# Mutating a minibinder against an Actinoplanes secreted protein

The surface this binder covers is largely helical, with neighbouring strands and loops that add aromatic side chains, prolines and several charges. It belongs to a secreted protein, or lipoprotein, from Actinoplanes, and the sequence may represent just one domain.

Target sequence: MNGMRAVDALRPATVAAAVILTAAACTKAPATPPPAPPSPSSAAPSTDPAAAVATTEILDRYRSFRQAYDAAGLTADYKSKDVTRYLVDPAKQEVVRFLLNTHIHGAVYKGEAQSTLTLAKLDLKAKTATVSECYDATNYRLVFTKTSSPVPVPSGPRRAIIETQAKDFGGNKGWLFTKSETFRDRSC

Starting 64-residue binder: MKKKKKVDYEKVPEKILKKPIKIDIPEAYEEFFGRGFGSNPSKKFKKKQEKEDEEILKLDKKKK

The two are predicted to dock like this:
Amino acid sequence: MNGMRAVDALRPATVAAAVILTAAACTKAPATPPPAPPSPSSAAPSTDPAAAVATTEILDRYRSFRQAYDAAGLTADYKSKDVTRYLVDPAKQEVVRFLLNTHIHGAVYKGEAQSTLTLAKLDLKAKTATVSECYDATNYRLVFTKTSSPVPVPSGPRRAIIETQAKDFGGNKGWLFTKSETFRDRSC
Amino acid sequence: MKKKKKVDYEKVPEKILKKPIKIDIPEAYEEFFGRGFGSNPSKKFKKKQEKEDEEILKLDKKKK
Repeated sequence: MNGMRAVDALRPATVAAAVILTAAACTKAPATPPPAPPSPSSAAPSTDPAAAVATTEILDRYRSFRQAYDAAGLTADYKSKDVTRYLVDPAKQEVVRFLLNTHIHGAVYKGEAQSTLTLAKLDLKAKTATVSECYDATNYRLVFTKTSSPVPVPSGPRRAIIETQAKDFGGNKGWLFTKSETFRDRSC
Repeated sequence: MKKKKKVDYEKVPEKILKKPIKIDIPEAYEEFFGRGFGSNPSKKFKKKQEKEDEEILKLDKKKK
């Protein structure tokens, strides 16, 4: 027990435990292991360059869409082309319809939501992907424009997982978002 | 024989803009709000959306 009565303040310097290893080096074993000959071609072994390029495009386009969609909510701008730039039906029709309904009922959003993205699935052969978003609308709420009063909505969590499907349409189109699904009962 | 037309929500007739299709606004926002930009609406809400689309198409056809 008291074999460890070396001063505790010296334990951070017990990297000098390598001293004991050097004493073993006197055994003439070939102690020159080949240096890390496997300089792994990458520190990210799961990263295919094509997958990395696709992941960047998909997530950048989703961020652009989210920024445009949430900005359009501030004015209920159902005609915003920035919102639909990377969308196809049915997703495109759904966002435009929601903004239109917000507009014709005299409501706009106020505040700002928070969004955290991961790419949950990528299949380069099938040209499909799934974006997983933790969308936090705690501070992004509807109000009536005439009164600035909150639109009455059911109480409940204002944070949800949103999964969005993407497809690579190739050519000038690239990756576009096709549909999404919201999971209210998944925490993030 | 005849294909079902999709509503072009960017070109909604003026009549719709002045007299909104009757949706219970809190229910509509519940189905979209917190569910993201797309939705997984209930069957009840989907039927309401289909009726709204039919009303828009009828009003658009009347204009023509």

Each candidate adds mutations to the best design so far and is compared with it. All structures and outcomes are computed, and no experiment has confirmed them.

## Candidate 1: K6E/E31Q

With K6E/E31Q, the modelled interface deteriorates. The binder's Lys6, in a loop, only grazes the target's Gln93, and Glu31, in helix 2, only grazes its Arg184. The variant has no reliable placement on the target. Altered charge may matter, but such faint contacts explain little.

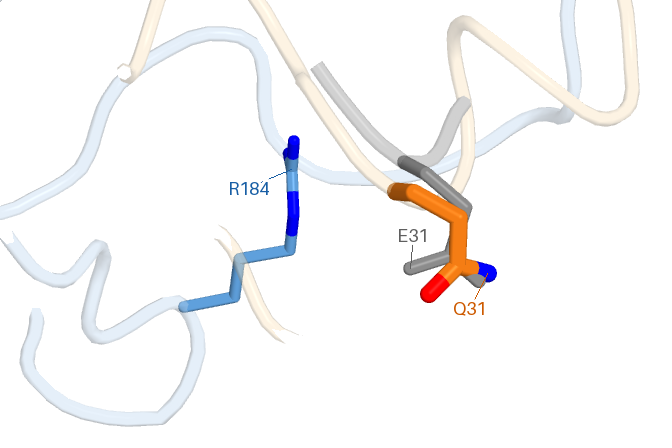
E31Q near the target's Arg184, with the old side chain gray, the new one orange and target residues blue. Only one of the repeated predictions is pictured each time, with dashes for its possible hydrogen bonds; a bond that most other predictions lack is treated as absent in the text.

## Candidate 2: E31M/G38D

E31M/G38D makes the binder less likely to bind, by the model. Glu31 again gives up its charge, while the loop residue Gly38, whose backbone hydrogen-bonds to the target's Ser180, acquires one. No dependable pose emerges. Aspartate may be unwelcome near the target's Glu133, though losing Glu31 could also be responsible.

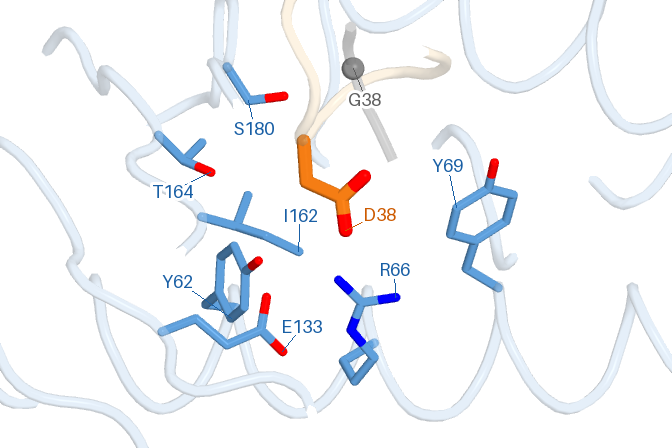
G38D, laid onto the earlier design's pose, among target residues including Tyr62, Glu133 and Ser180.

## Candidate 3: I25L/Q49L

I25L/Q49L makes the modelled interaction much stronger. In helix 2, Ile25 rests against the target's His105 alone, whereas leucine also reaches Thr102, Leu142 and Val151. Branching farther from the backbone plausibly lets it fit this largely nonpolar patch. In helix 3, Leu49 keeps Gln49's contact with the target's Arg97 but loses a backbone hydrogen bond to it.

Elsewhere, the binder's Glu14, Lys18 and Ile21 gain contacts with the target's His103, Ile104 and Arg97, respectively. The two leucines share the credit, and both are carried forward.

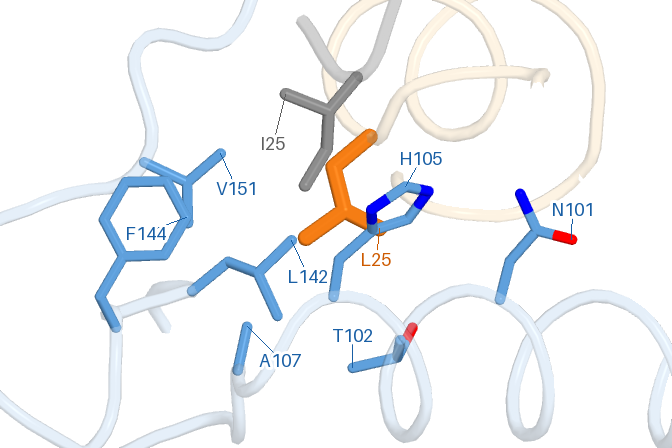
I25L with target residues including Thr102, His105, Leu142 and Val151.

## Candidate 4: F33T/G38V

F33T/G38V leaves the modelled interface about as good as before. In the loop after helix 2, Phe33 lies against the target's Glu94 and Phe98, and threonine keeps only Phe98. Val38 trades glycine's backbone hydrogen bonds to the target's Ser180 and Thr182 for glancing contacts. Neither a ring at 33 nor glycine at 38 appears essential, but the pair is not kept.

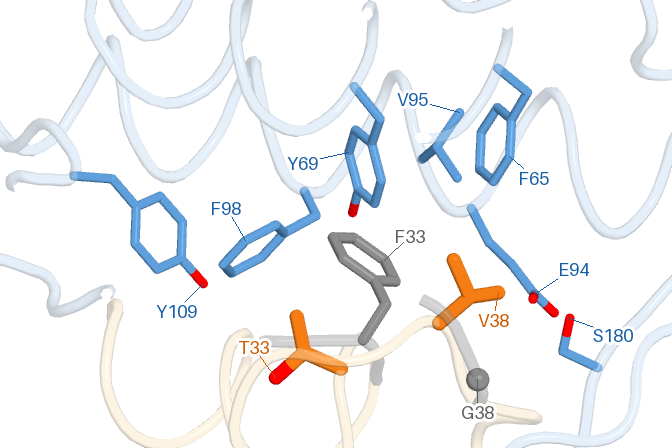
F33T and G38V with target residues including Tyr69, Glu94, Phe98 and Ser180.

## Candidate 5: K18R/F33S

The modelled interface improves with K18R/F33S. In helix 1, Arg18 retains lysine's contact with the target's Ile104 and adds a hydrogen bond to its backbone, a natural job for arginine's many donors. Ser33 gives up the ring's contacts and forms a backbone hydrogen bond to the target's Tyr69.

The binder's Leu25 now also reaches the target's Phe98, although Phe37 and Gly38 lose backbone bonds to the target's Ser180. Either mutation could drive the gain, and both join the best design so far.

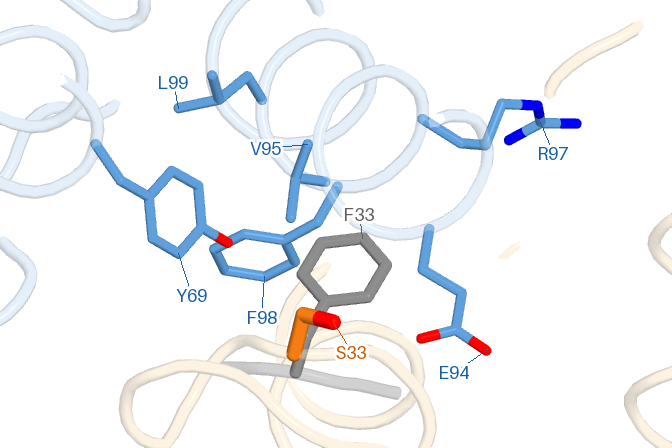
F33S with target residues including Tyr69, Glu94 and Phe98.

## Candidate 6: S33P/D53G

After S33P/D53G, the binder is far less likely to bind, by the model. Pro33 loses serine's bond to the target's Tyr69 and merely brushes Arg184. In helix 3, Asp53 has a hydrogen bond to the target's Gln93 and a salt bridge with Arg97, and glycine keeps neither. Proline may constrain the loop while glycine loosens the helix, so the pair stays out.

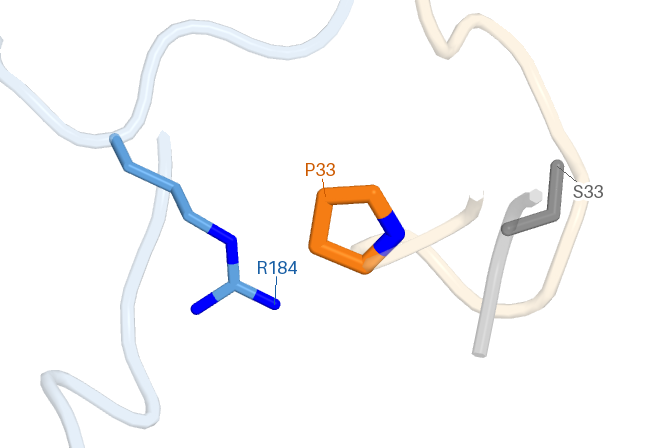
S33P near the target's Arg184, with the old binder laid onto the new pose.

## Candidate 7: R18E/A28Y

The modelled interaction gets much weaker with R18E/A28Y. Glu18 still touches the target's Ile104, but loses arginine's hydrogen bond to its backbone. In helix 2, Ala28 sits against the target's Phe98 and Asn101, and tyrosine extends to Arg97 as well. Meanwhile, the binder's Leu25 and Tyr29 both lose Phe98, suggesting that the large ring displaces its neighbours.

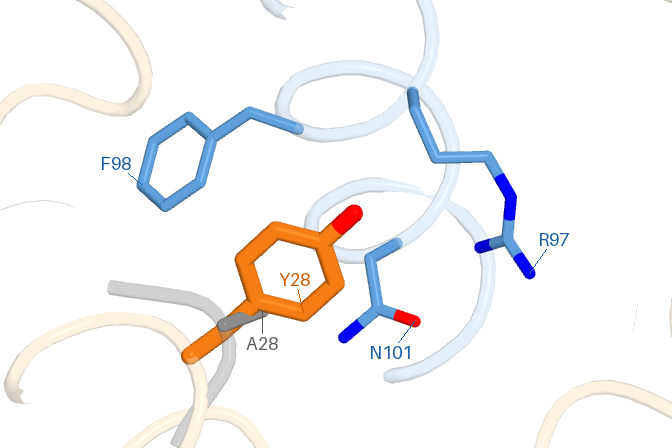
A28Y with the target's Arg97, Phe98 and Asn101.

## Candidate 8: R18F/G36D

R18F/G36D causes the modelled interface to deteriorate sharply. Phe18 spreads over the target's Leu100, His103 and Ile104 but cannot supply arginine's hydrogen bond. In the loop, Asp36 exchanges glycine's backbone bond to the target's Arg66 for a hydrogen bond to Thr182 and a salt bridge with Arg184.

The binder's Ile23, Ser33 and Arg35 also lose hydrogen bonds to the target. The new contacts may come at the cost of a well-seated backbone.

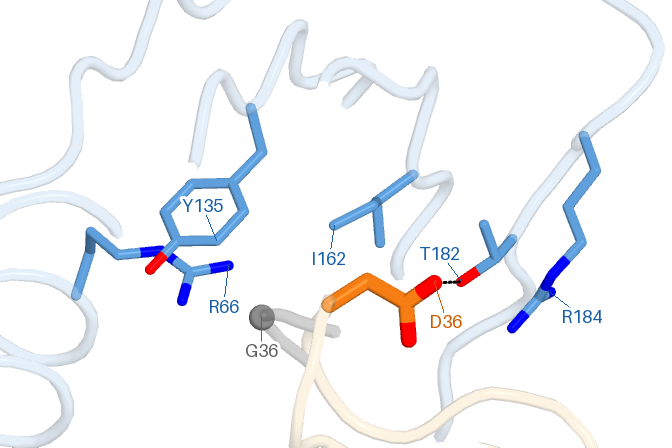
G36D with target residues including Arg66, Thr182 and Arg184.

## Candidate 9: P26I/Y29L

By the model, P26I/Y29L is less likely to bind. Both positions lie in helix 2. Ile26 keeps proline's contact with the target's Pro152 and adds Pro154, while Leu29 keeps tyrosine's contacts with Phe98 and Val153 and adds Leu142. However, the binder's Leu25 loses Phe98 and its Glu30 loses a salt bridge with the target's Arg184, so the helix may sit less well.

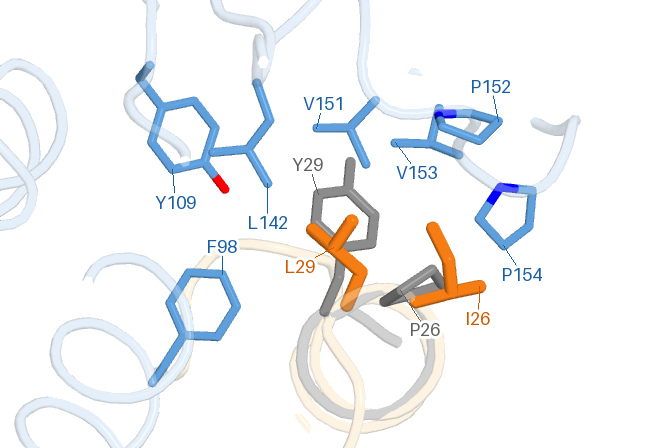
Y29L and P26I with target residues including Phe98, Leu142, Pro152 and Pro154.

## Candidate 10: Y9H/L25Y

Y9H/L25Y greatly weakens the modelled interaction. The binder's Tyr9, in a loop, hydrogen-bonds to the target's Gln93 and Arg97 and lies across Val96 and Leu100. Leu25 fills the patch bounded by the target's Phe98, His105 and Leu142. With both replaced, the binder finds no trustworthy pose. Histidine may be too short at 9, or tyrosine too bulky at 25.

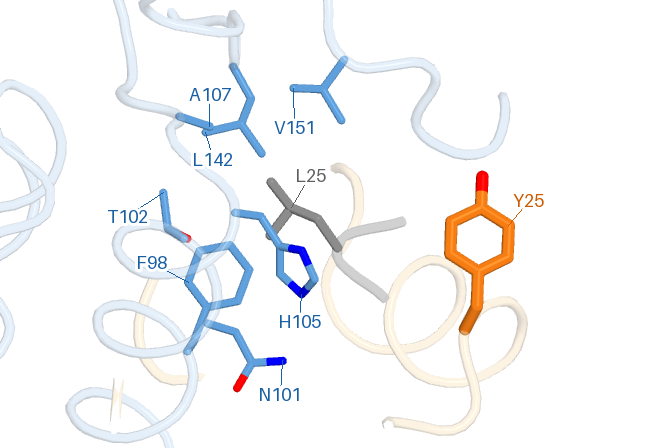
L25Y, laid onto the earlier design's pose, among target residues including Phe98, His105 and Leu142.

## Candidate 11: A28H/E30T

With A28H/E30T, the modelled interaction gets weaker. Like tyrosine, His28 adds the target's Arg97 to alanine's contacts, while the binder's Leu25 and Tyr29 again lose the target's Phe98. Farther along helix 2, Thr30 has only a backbone hydrogen bond to the target's Arg184, where glutamate forms a salt bridge and also touches Pro154. Both crowding and the lost charge are plausible costs.

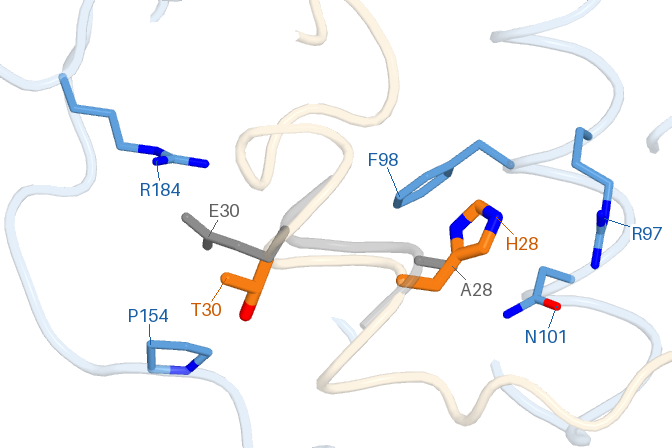
A28H and E30T with target residues including Arg97, Phe98, Pro154 and Arg184.

## Candidate 12: L49Y/E52Q

The modelled interface deteriorates badly under L49Y/E52Q, both in helix 3. Tyr49 leans on the target's Arg97 as leucine does, but neutral Gln52 loses glutamate's salt bridge with it and makes no lasting contact. The binder's Ile21 also leaves the target's Arg97 and Leu100. Arg97 probably favors an acidic partner, though tyrosine's bulk may contribute too.

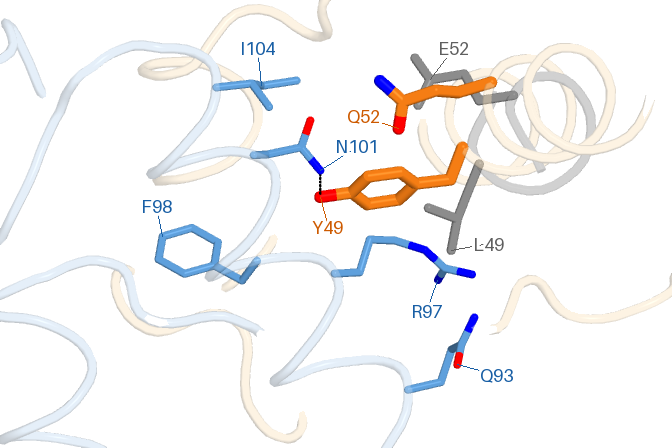
L49Y and E52Q with target residues including Gln93, Arg97 and Asn101.

## Candidate 13: A28R/R35E

A28R/R35E leaves the binder much less likely to bind, by the model. Arg28 keeps alanine's contacts and adds a hydrogen bond to the backbone of the target's Glu94, but the binder's Leu25 and Tyr29 once more lose the target's Phe98.

In the loop, Arg35 hydrogen-bonds to the backbone of the target's Pro154 and Ser155, despite the like charge of nearby Arg184. Glu35 instead bonds to the target's Tyr109 and forms a salt bridge with Arg158. Relieving that apparent repulsion evidently does not offset what the pair loses.

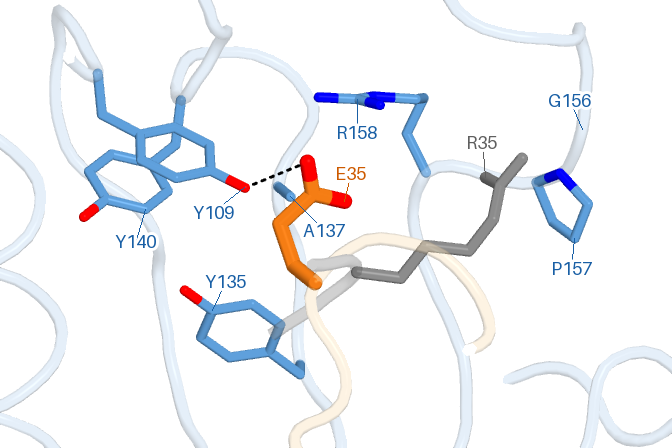
R35E with target residues including Tyr109, Tyr135 and Arg158.

## Candidate 14: A28I/E52D

A28I/E52D weakens the modelled interaction. Asp52 preserves glutamate's salt bridge with the target's Arg97, and Ile28 adds Arg97 to alanine's contacts. Again the binder's Leu25 parts from the target's Phe98, and Ser33 loses its bond to the target's Tyr69. Even a nonpolar replacement may be too large at 28, although the shorter acid cannot be cleared of blame.

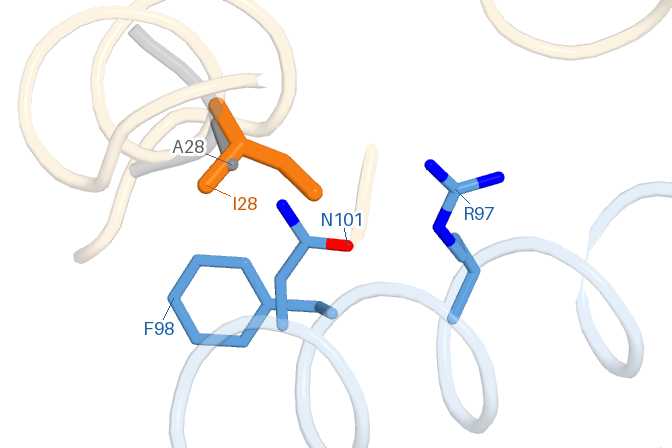
A28I with the target's Arg97, Phe98 and Asn101.

## Candidate 15: F32Y/R35T

For F32Y/R35T, the modelled interface deteriorates. Phe32, in the loop, lies against the target's Glu94 and Arg97, whereas tyrosine meets Glu94 and Phe98, which the binder's Leu25 and Tyr29 vacate. Thr35 touches the target's Tyr135 and makes a backbone bond to Tyr69, but gives up arginine's bonds to Pro154 and Ser155. As with glutamate, losing those links may unsettle the loop.

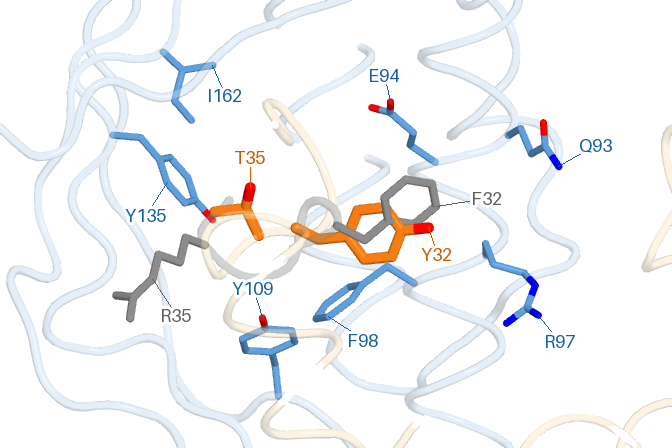
R35T and F32Y with target residues including Glu94, Arg97, Phe98 and Tyr135.

## Candidate 16: L25H/Y29P

L25H/Y29P makes the modelled interaction far weaker. His25 retains none of leucine's contacts, and Pro29 trades the target's Phe98 and Val153 for Pro154. The binder shifts, and its Phe32 takes over the target's His105, Leu142 and Val151. A polar ring probably suits that patch poorly, and proline may distort helix 2.

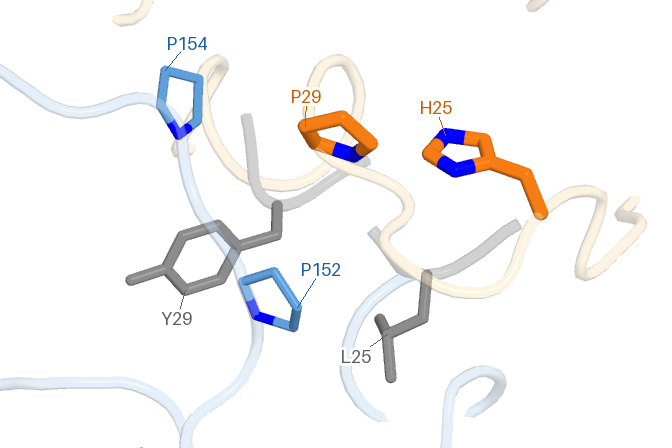
L25H and Y29P near the target's Pro152 and Pro154, with the old binder laid onto the new pose.

## The resulting design

The best design overall is candidate 5, carrying K18R/I25L/F33S/Q49L. Its interface is predicted with confidence, and by the model it is far more likely to bind than the starting design.

Final sequence: MKKKKKVDYEKVPEKILRKPIKIDLPEAYEEFSGRGFGSNPSKKFKKKLEKEDEEILKLDKKKK

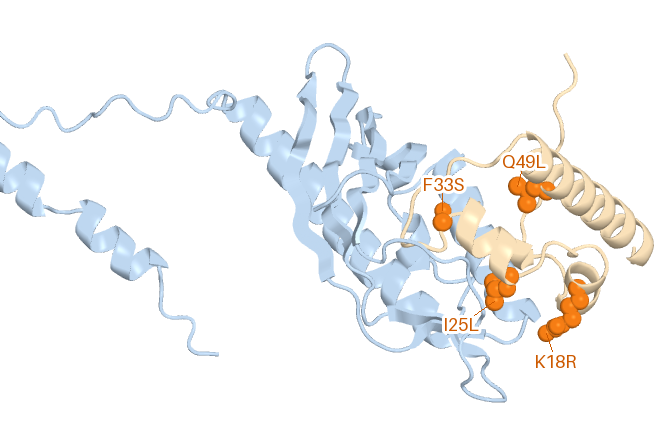
The final complex, with the target pale blue, the binder pale orange and side chains that differ from the start as orange spheres.

## What this target wants

Because mutations come in pairs, each preference is an inference. The predictions favor leucine at binder position 25, against the target's Phe98, Thr102, His105, Leu142 and Val151, with a small alanine at 28 and Pro26 and Tyr29 retained. They also favor arginines at 18 and 35 to hydrogen-bond with the target's backbone, and a small serine at 33.

Around the target's Arg97, the predictions favor Tyr9, Leu49 and acids at 52 and 53. Binder Glu30 pairs with the target's Arg184. Binder Phe37, never mutated here, nestles among the target's Tyr62, Phe65, Val95 and Ile162 and appears to be another anchor.

The predictions argue against polar rings at 25, larger side chains at 28, proline at 29 or 33, aspartate at 36 or 38, and removing the acids at 30, 31, 52 or 53. Extra contacts deserve caution on this surface, since they often arrive as neighbouring residues lose their hold on the target's Phe98 or its backbone.